# Mutating a minibinder against a Burkholderiales DUF2288 protein

The target was a DUF2288 domain-containing protein from Burkholderiales.

Target sequence: MSKLQLTATDILRSRLNQETARLPFAELFRHFAAGSVVLVADGLDLVEVAVQFSQDNKTQVAQWMESGKIARASDQDAQKWVDQAQELWAVVVSPWVLVQENKASA

Starting binder sequence: RRRDLREELRDEFFEDEDELDKYMEVFYRVFSPRMSEEQADLFEELIERVEERRRRRRGFDPEAAHDLFERFIEAVENGNDELMEELVRQLAQ

Computed backbone of the complex, before any changes:
Amino acid sequence: MSKLQLTATDILRSRLNQETARLPFAELFRHFAAGSVVLVADGLDLVEVAVQFSQDNKTQVAQWMESGKIARASDQDAQKWVDQAQELWAVVVSPWVLVQENKASA
Amino acid sequence: RRRDLREELRDEFFEDEDELDKYMEVFYRVFSPRMSEEQADLFEELIERVEERRRRRRGFDPEAAHDLFERFIEAVENGNDELMEELVRQLAQ
């Protein structure tokens, strides 16, 4: 493999990928209470969404919001996550915490 | 030993008293259906003691309050009434 061409976006994507981790929802609860938790639909790449948030891509974020592909987590989401003791994939793009389901273990 | 995500989740949330009130309201709303009557009583006592520490204005630490609530959530999930009582007692000191 030849050497990689690094751009600011490539560096950002790599950092956000390394900072993405799975945590129990209980550890995210204070951010949920602040309204800072954004749920990302299964069909999106969580790290790519984080890149667009970090780059302040308002057009793309608005499109995702309008299509329902991202949304602030609801009380119903929180209750489900507590009931299931669910772990979520999470990455921080201050002040937001972006989360994604479908990696929970029983 | 380094956990980057948990460090990034650090929050200055409780510097604003309205934000702490919001947190406690949301906490109660999400967890009240999951609490026994005894657990709800303990949680209400914890809320009162946090409020009392804020009103004293000496040494109130928002991160310590967050830590207590996070451990309380864990105690509720595990059914650990003894831990819940201990957490409330720690605030009384």
């Amino acid at each position: 493999m030849s050497k990689l061409q690094l751009t600011a976006t490539d560096i950002l994507r790599s950092r956000l990928n390394q900072e993405t981790a799975r945590l129990p929802f209980a550890e995210l609860f204070r951010h949920f209470a602040a309204g800072s938790v954004v749920l990302v639909a299964d069909g999106l790449d969580l790290v790519e969404v984080a890149v667009q948030f970090s780059q302040d891509n308002k057009t793309q974020v608005a499109q995702w919001m309008e299509s329902g592909k991202i949304a602030r987590a609801s009380d119903q989401d929180a209750q489900k996550w507590v009931d299931q003791a669910q772990e979520l994939w999470a990455v921080v793009v201050s002040p937001w915490v972006l989360v994604q389901e479908n990696k929970a273990s029983a | 030993r380094r956990r980057d995500l948990r460090e990034e989740l650090r929050d200055e949330f409780f510097e604003d008293e309205d934000e702490l009130d919001k947190y406690m309201e949301v906490f109660y709303r999400v967890f009240s259906p999951r609490m026994s009557e005894e657990q709800a009583d303990l949680f209400e006592e914890l809320i009162e003691r946090v409020e009392e520490r804020r009103r004293r204005r000496r040494g109130f630490d928002p991160e310590a309050a967050h830590d207590l609530f996070e451990r309380f959530i864990e105690a509720v999930e595990n059914g650990n009434d003894e831990l819940m009582e201990e957490l409330v007692r720690q605030l009384a000191q």

All structures and binding outcomes here were computed, and none was tested experimentally.

## 1. His66Glu

When His66Glu was introduced into the starting design, predicted binding improved. Binder His66, in helix 4, had rested against target Arg30, and the glutamate formed a salt bridge with that arginine. This pairing of opposite charges probably explained the gain, and the variant became the baseline.

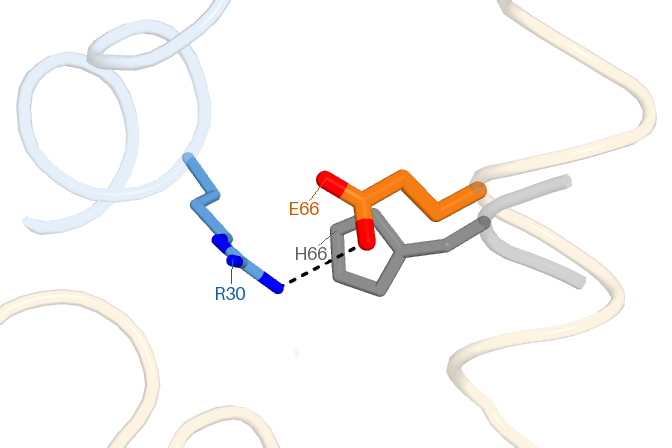
His66Glu and target Arg30, with the old binder overlaid on the new pose and the old side chain gray, the new one orange and the target blue. Dashes in these pictures mark polar contacts in a single prediction; the text goes by what most predictions agree on, which may be fewer bonds.

## 2. Phe13Pro and Tyr23Arg

With Phe13Pro and Tyr23Arg, binding was predicted to be far poorer. Binder Phe13, in a loop, had contacted target Arg30, while Tyr23 in helix 2 had covered target Phe29, Arg30 and Ala33. The variant could not be placed reliably on the target. Proline may have distorted the loop, or arginine may have been repelled by target Arg30. The baseline stood.

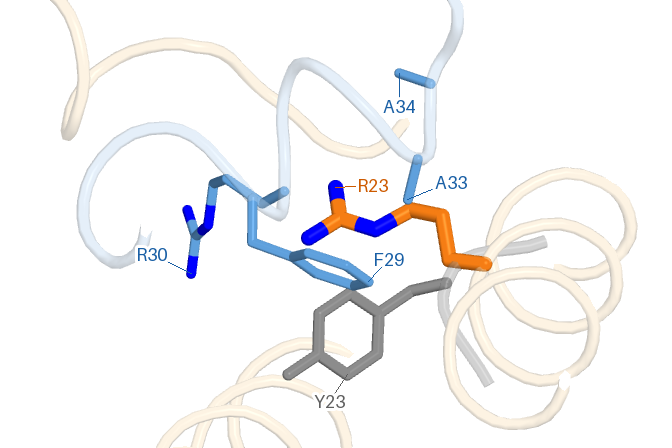
Tyr23Arg with target Phe29, Arg30, Ala33 and Ala34.

## 3. Leu9Asn and Lys22Ser

Leu9Asn with Lys22Ser was predicted to impair binding, and neither was kept. Leu9, in binder helix 1, had nestled among target Leu28, His31, Val92 and Val97, whereas asparagine held no lasting contact. Ser22 only grazed target Ala33, losing the lysine's contact and hydrogen bond with target Ala34. Lost hydrophobic burial was a plausible cause, although either mutation could have contributed.

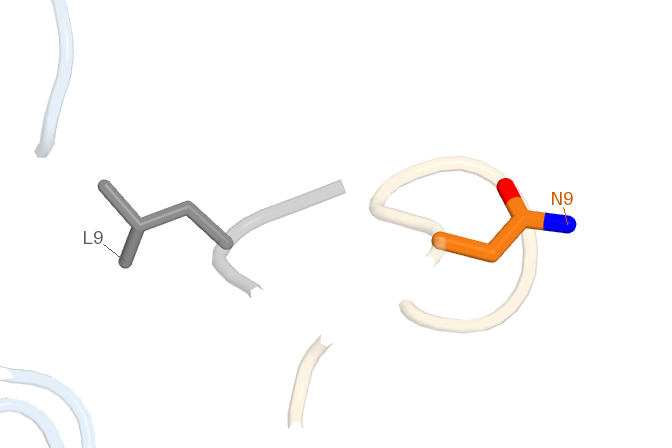
Leu9Asn, with the old binder overlaid on the new pose and no target residue near enough to draw.

## 4. Arg2Phe and Arg10Phe

The modelled effect of Arg2Phe and Arg10Phe was to weaken binding, so the baseline stayed. Both arginines had made little or no contact. Binder Phe2 reached target Ala21, Leu23, Ala90, Val91 and Val92, and Phe10 lay against target Arg30. However, binder Leu5 lost target Ala21, Leu23 and Ala90, suggesting that the new ring at position 2 displaced an existing anchor.

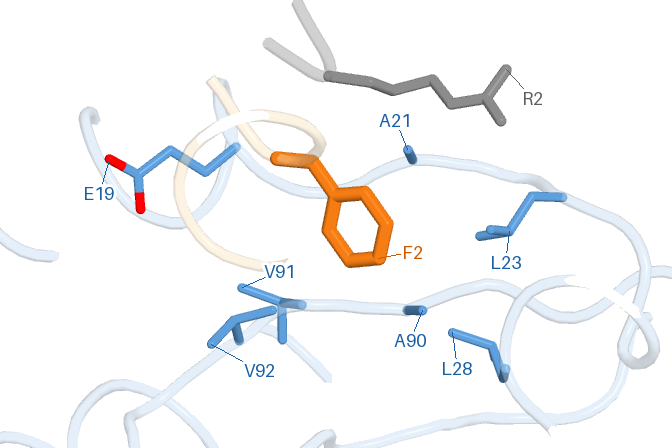
Arg2Phe with target Glu19, Ala21, Leu23, Leu28 and Ala90 to Val92, the old binder overlaid on the new pose.

## 5. Val30Ile and Glu70Val

The Val30Ile and Glu70Val mutations boosted predicted affinity and were carried forward. Val30, in binder helix 2, had touched target Phe29, Ala78 and Gln79, while isoleucine met Phe29, Phe32 and Asp75. Neither residue at binder position 70 made steady contact. The larger side chain may have fitted the target's aromatic patch better, but its effect was not isolated.

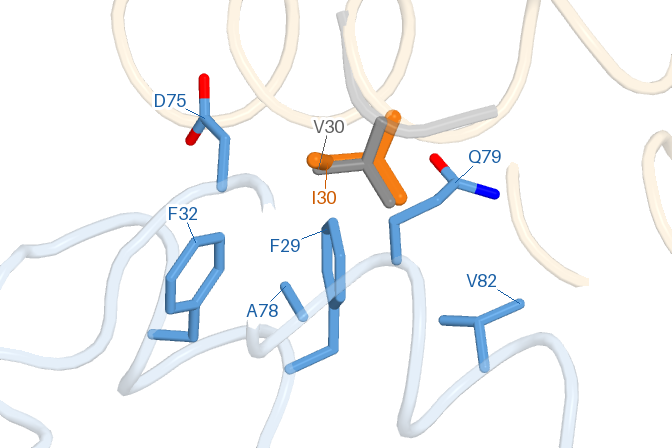
Val30Ile with target Phe29, Phe32, Asp75, Ala78, Gln79 and Val82.

## 6. Arg1Ser and Lys22Arg

Adding Arg1Ser and Lys22Arg was expected to make binding tighter, and both entered the baseline. Binder Arg1 had only brushed target Ala21, whereas Ser1 formed a backbone-to-backbone hydrogen bond with target Gln18. Position 22 remained peripheral, near target Ala33 and Ala34. Binder Arg2 and Asp4 gained contact with target Leu23 and Glu19, respectively. A better-seated N-terminus may have outweighed the new proximity of binder Arg2 to the like-charged target Arg22.

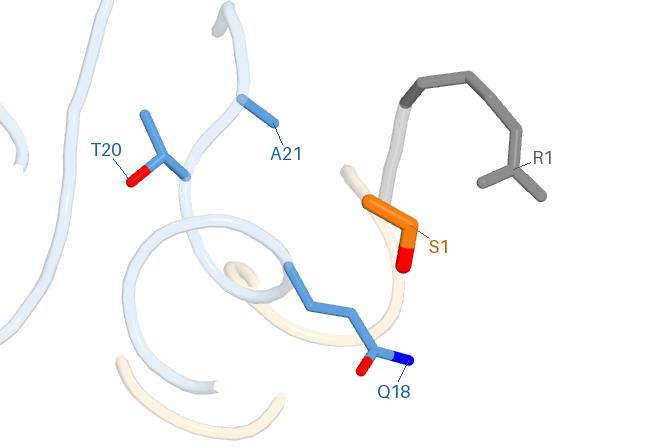
Arg1Ser with target Gln18, Thr20 and Ala21.

## 7. Glu8Arg and Tyr23Phe

When Glu8Arg and Tyr23Phe were introduced, computed binding declined, and both were dropped. In binder helix 1, Arg8 turned a like-charge encounter with target Glu19 into a salt bridge and still touched target Val92. Phe23 retained the tyrosine's contacts with target Phe29, Arg30 and Ala33. Binder Leu5 lost target Val91, but the contacts offered no clear explanation.

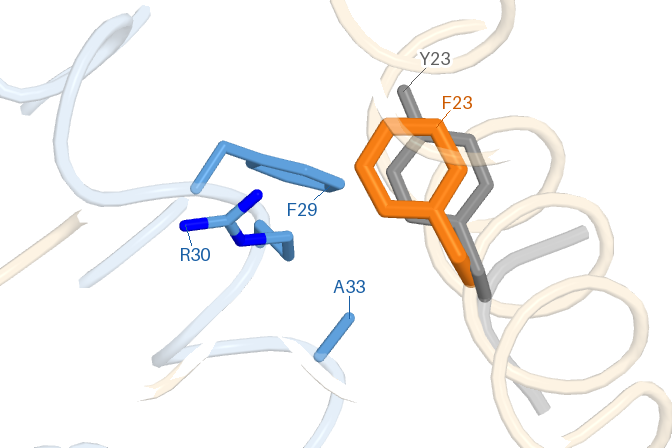
Tyr23Phe with target Phe29, Arg30 and Ala33.

## 8. Tyr23Phe and Asn78Ala

With Tyr23Phe and Asn78Ala, binding was expected to be poorer, leaving the baseline unchanged. Binder Phe23 kept target Phe29 and Arg30 but lost Ala33, and position 78 in helix 4 stayed off the interface. Tyr23Phe was shared with round 7, suggesting that the tyrosine hydroxyl mattered, although no hydrogen bond from it to the target was seen.

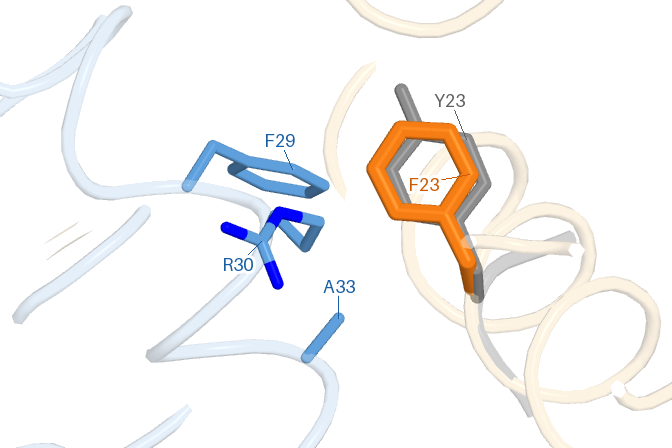
Tyr23Phe beside target Phe29, Arg30 and Ala33.

## 9. Leu9Thr and Phe31Val

Leu9Thr with Phe31Val impaired modelled binding and was not adopted. Binder Thr9 touched and hydrogen-bonded to target His31 but lacked the leucine's contacts with Leu28, Val92 and Val97. In helix 2, Phe31 had lain against target Phe29 and Val82, whereas valine scarcely reached Phe29. The binder shifted, perhaps because two hydrophobic anchors had shrunk at once.

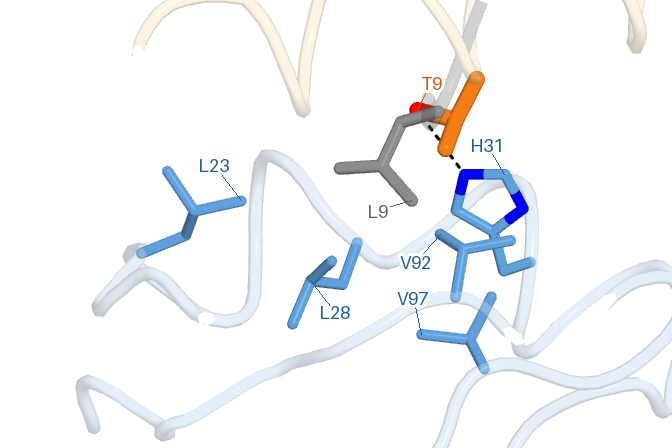
Leu9Thr with target Leu23, Leu28, His31, Val92 and Val97.

## 10. Phe27Gln and Pro33Phe

The predicted effect of Phe27Gln and Pro33Phe was to weaken binding greatly, and both were discarded. In binder helix 2, Phe27 had contacted target Phe29, and Pro33 had skimmed target Gln79. No dependable bound arrangement emerged for the variant. Losing the aromatic pairing was a plausible cause, as was altering the helix by replacing proline.

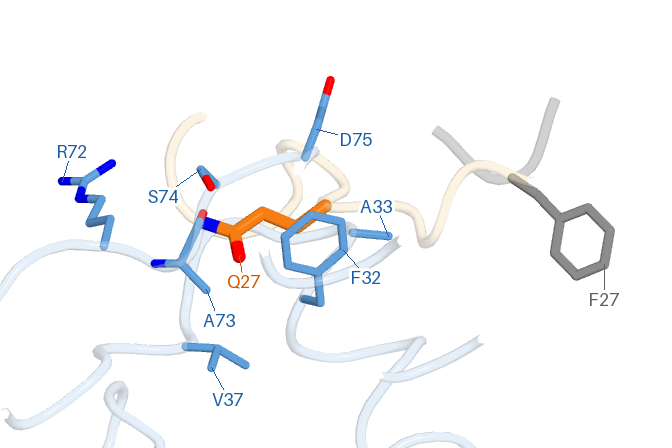
Phe27Gln overlaid on the earlier design's pose, with target Phe32, Ala33, Val37 and Arg72 to Asp75.

## 11. Phe14Asn and Phe31Tyr

The Phe14Asn and Phe31Tyr mutations compromised predicted affinity, so the baseline was retained. Binder Phe14, in the loop, had leaned on target Arg30, and asparagine gave up that contact. Tyr31 preserved the contacts with target Phe29 and Val82. The cost may have come from removing a ring beside the arginine or from adding a hydroxyl to a nonpolar site.

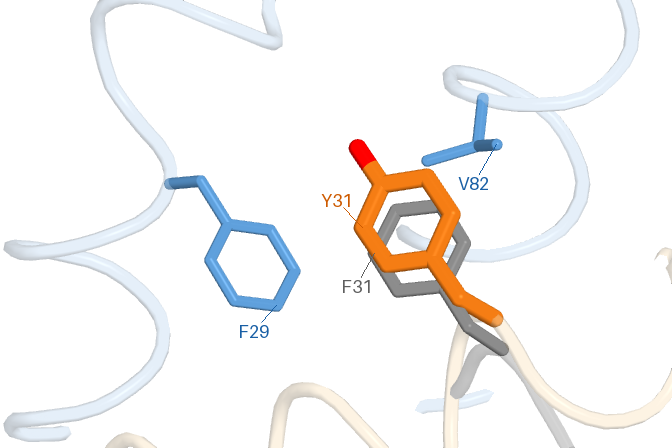
Phe31Tyr with target Phe29 and Val82.

## 12. Glu12Asp

Adding Glu12Asp was expected to leave binding about the same. Neither acid at this binder loop position made sustained contact with the target, so shortening the side chain probably changed little. The baseline kept Glu12.

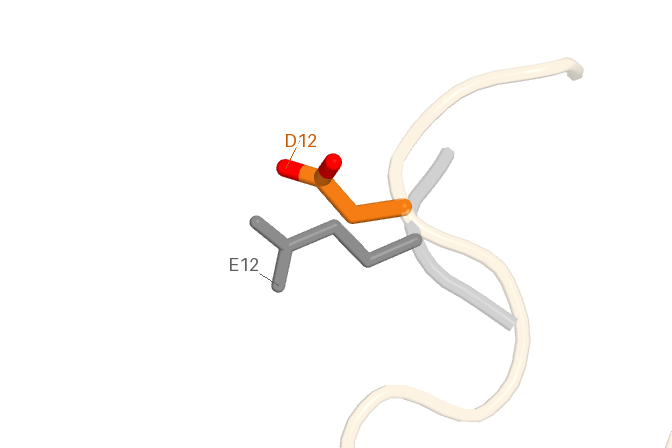
Glu12Asp, with no target residue near enough to draw.

## 13. Glu8Arg and Arg55Ala

When Glu8Arg and Arg55Ala were introduced, predicted binding held roughly steady, and neither was kept. Like the glutamate, binder Arg8 touched target Glu19 and Val92, this time without a salt bridge. Position 55, in binder helix 3, stayed out of contact. Relieving the like-charge pairing brought no evident benefit, and the result pointed further toward Tyr23Phe as the liability in round 7.

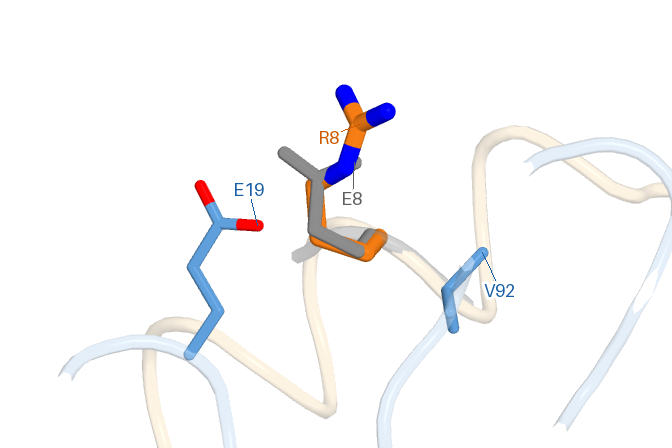
Glu8Arg with target Glu19 and Val92.

## 14. Leu9Asp and Pro33Glu

With Leu9Asp and Pro33Glu, binding was predicted to be poorer, and the baseline stood. Binder Asp9 abandoned the leucine's hydrophobic site and only brushed target Arg30 and His31. Glu33 lost the proline's faint contact with target Gln79. The binder moved, and its Ser1 lost the hydrogen bond to target Gln18. As in rounds 3 and 9, a polar residue at position 9 seemed a poor fit, although none was tested alone.

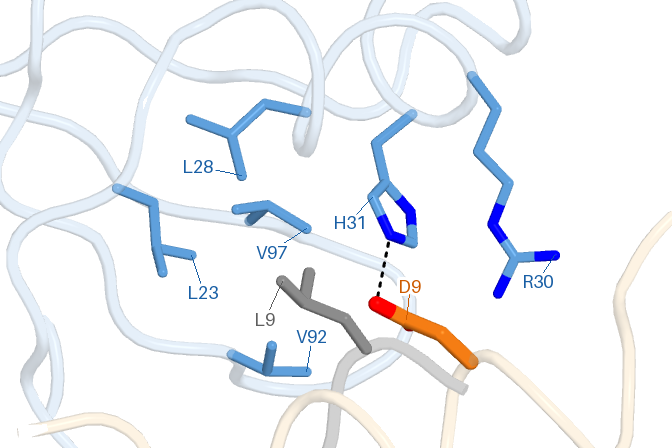
Leu9Asp with target Leu23, Leu28, Arg30, His31, Val92 and Val97.

## 15. Ser32Gly and Glu77Ile

Ser32Gly with Glu77Ile was predicted to improve binding, and the pair joined the baseline. Binder position 32 made no steady contact before or after. Glu77 in helix 4 had made none either, but isoleucine reached target Ala26 and Ala85. Binder Asp11 also gained a salt bridge to target Arg30, while Phe13 lost contact with that arginine. Covering the small nonpolar alanines was a plausible benefit, although it could not be separated from the glycine's effect.

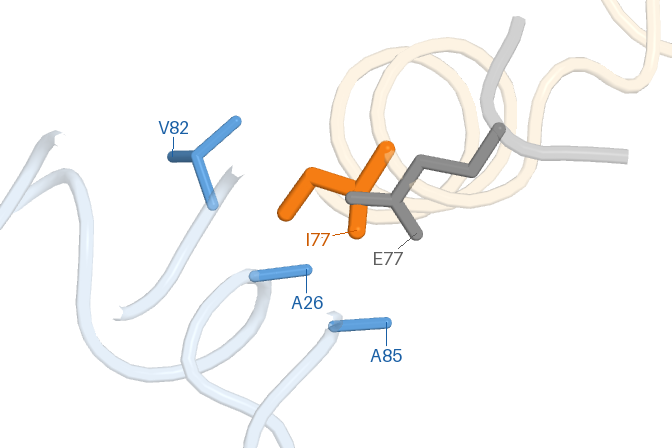
Glu77Ile with target Ala26, Val82 and Ala85, the old binder overlaid on the new pose.

## 16. Ile73Asp

The computed effect of Ile73Asp was to weaken binding, so isoleucine was retained. Both side chains, in binder helix 4, touched target Ala26 and Phe29, but aspartate probably paid a desolvation cost against that nonpolar surface. Binder Glu12 and Phe14 also lost their interactions with target Arg30.

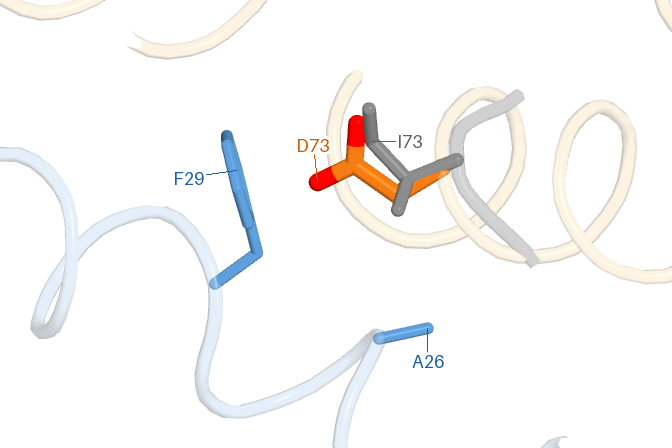
Ile73Asp with target Ala26 and Phe29.

## The final design and the target's preferences

The best design was the round 15 baseline, carrying Arg1Ser, Lys22Arg, Val30Ile, Ser32Gly, His66Glu, Glu70Val and Glu77Ile. It had a confidently modelled interface and was predicted to bind far better than the starting design.

Final binder sequence: SRRDLREELRDEFFEDEDELDRYMEVFYRIFGPRMSEEQADLFEELIERVEERRRRRRGFDPEAAEDLFVRFIEAVINGNDELMEELVRQLAQ

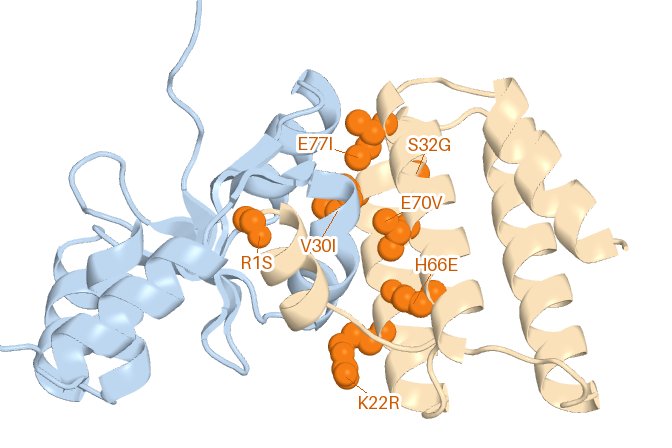
The final complex, with the target pale blue, the binder pale orange and side chains that differ from the start as orange spheres.

The predictions favored hydrophobic coverage of two target regions. Around target Phe29, the binder supplied aromatic Tyr23, Phe27 and Phe31 and aliphatic Val26, Ile30 and Ile73, with Ile77 extending the surface to target Ala26 and Ala85. In the second region, binder Leu5 met target Ala21, Leu23 and Ala90, and Leu9 met target Leu28, His31, Val92 and Val97.

At target Arg30, the predictions favored an acidic partner at binder position 66, the only gain traced to a single mutation. Binder Asp11 and Phe14 also engaged that arginine. Binder Arg2, Arg6, Arg29 and Arg34 formed salt bridges with target Glu87, Glu27, Asp75 and Asp83, respectively, although the value of these bridges was not tested directly.

The predictions disfavored aspartate at binder position 73. On the less certain evidence of paired mutations, they also disfavored polar residues at position 9, replacing the aromatics at 13, 14, 23, 27 or 31, and a bulky ring at position 2 that appeared to crowd out Leu5.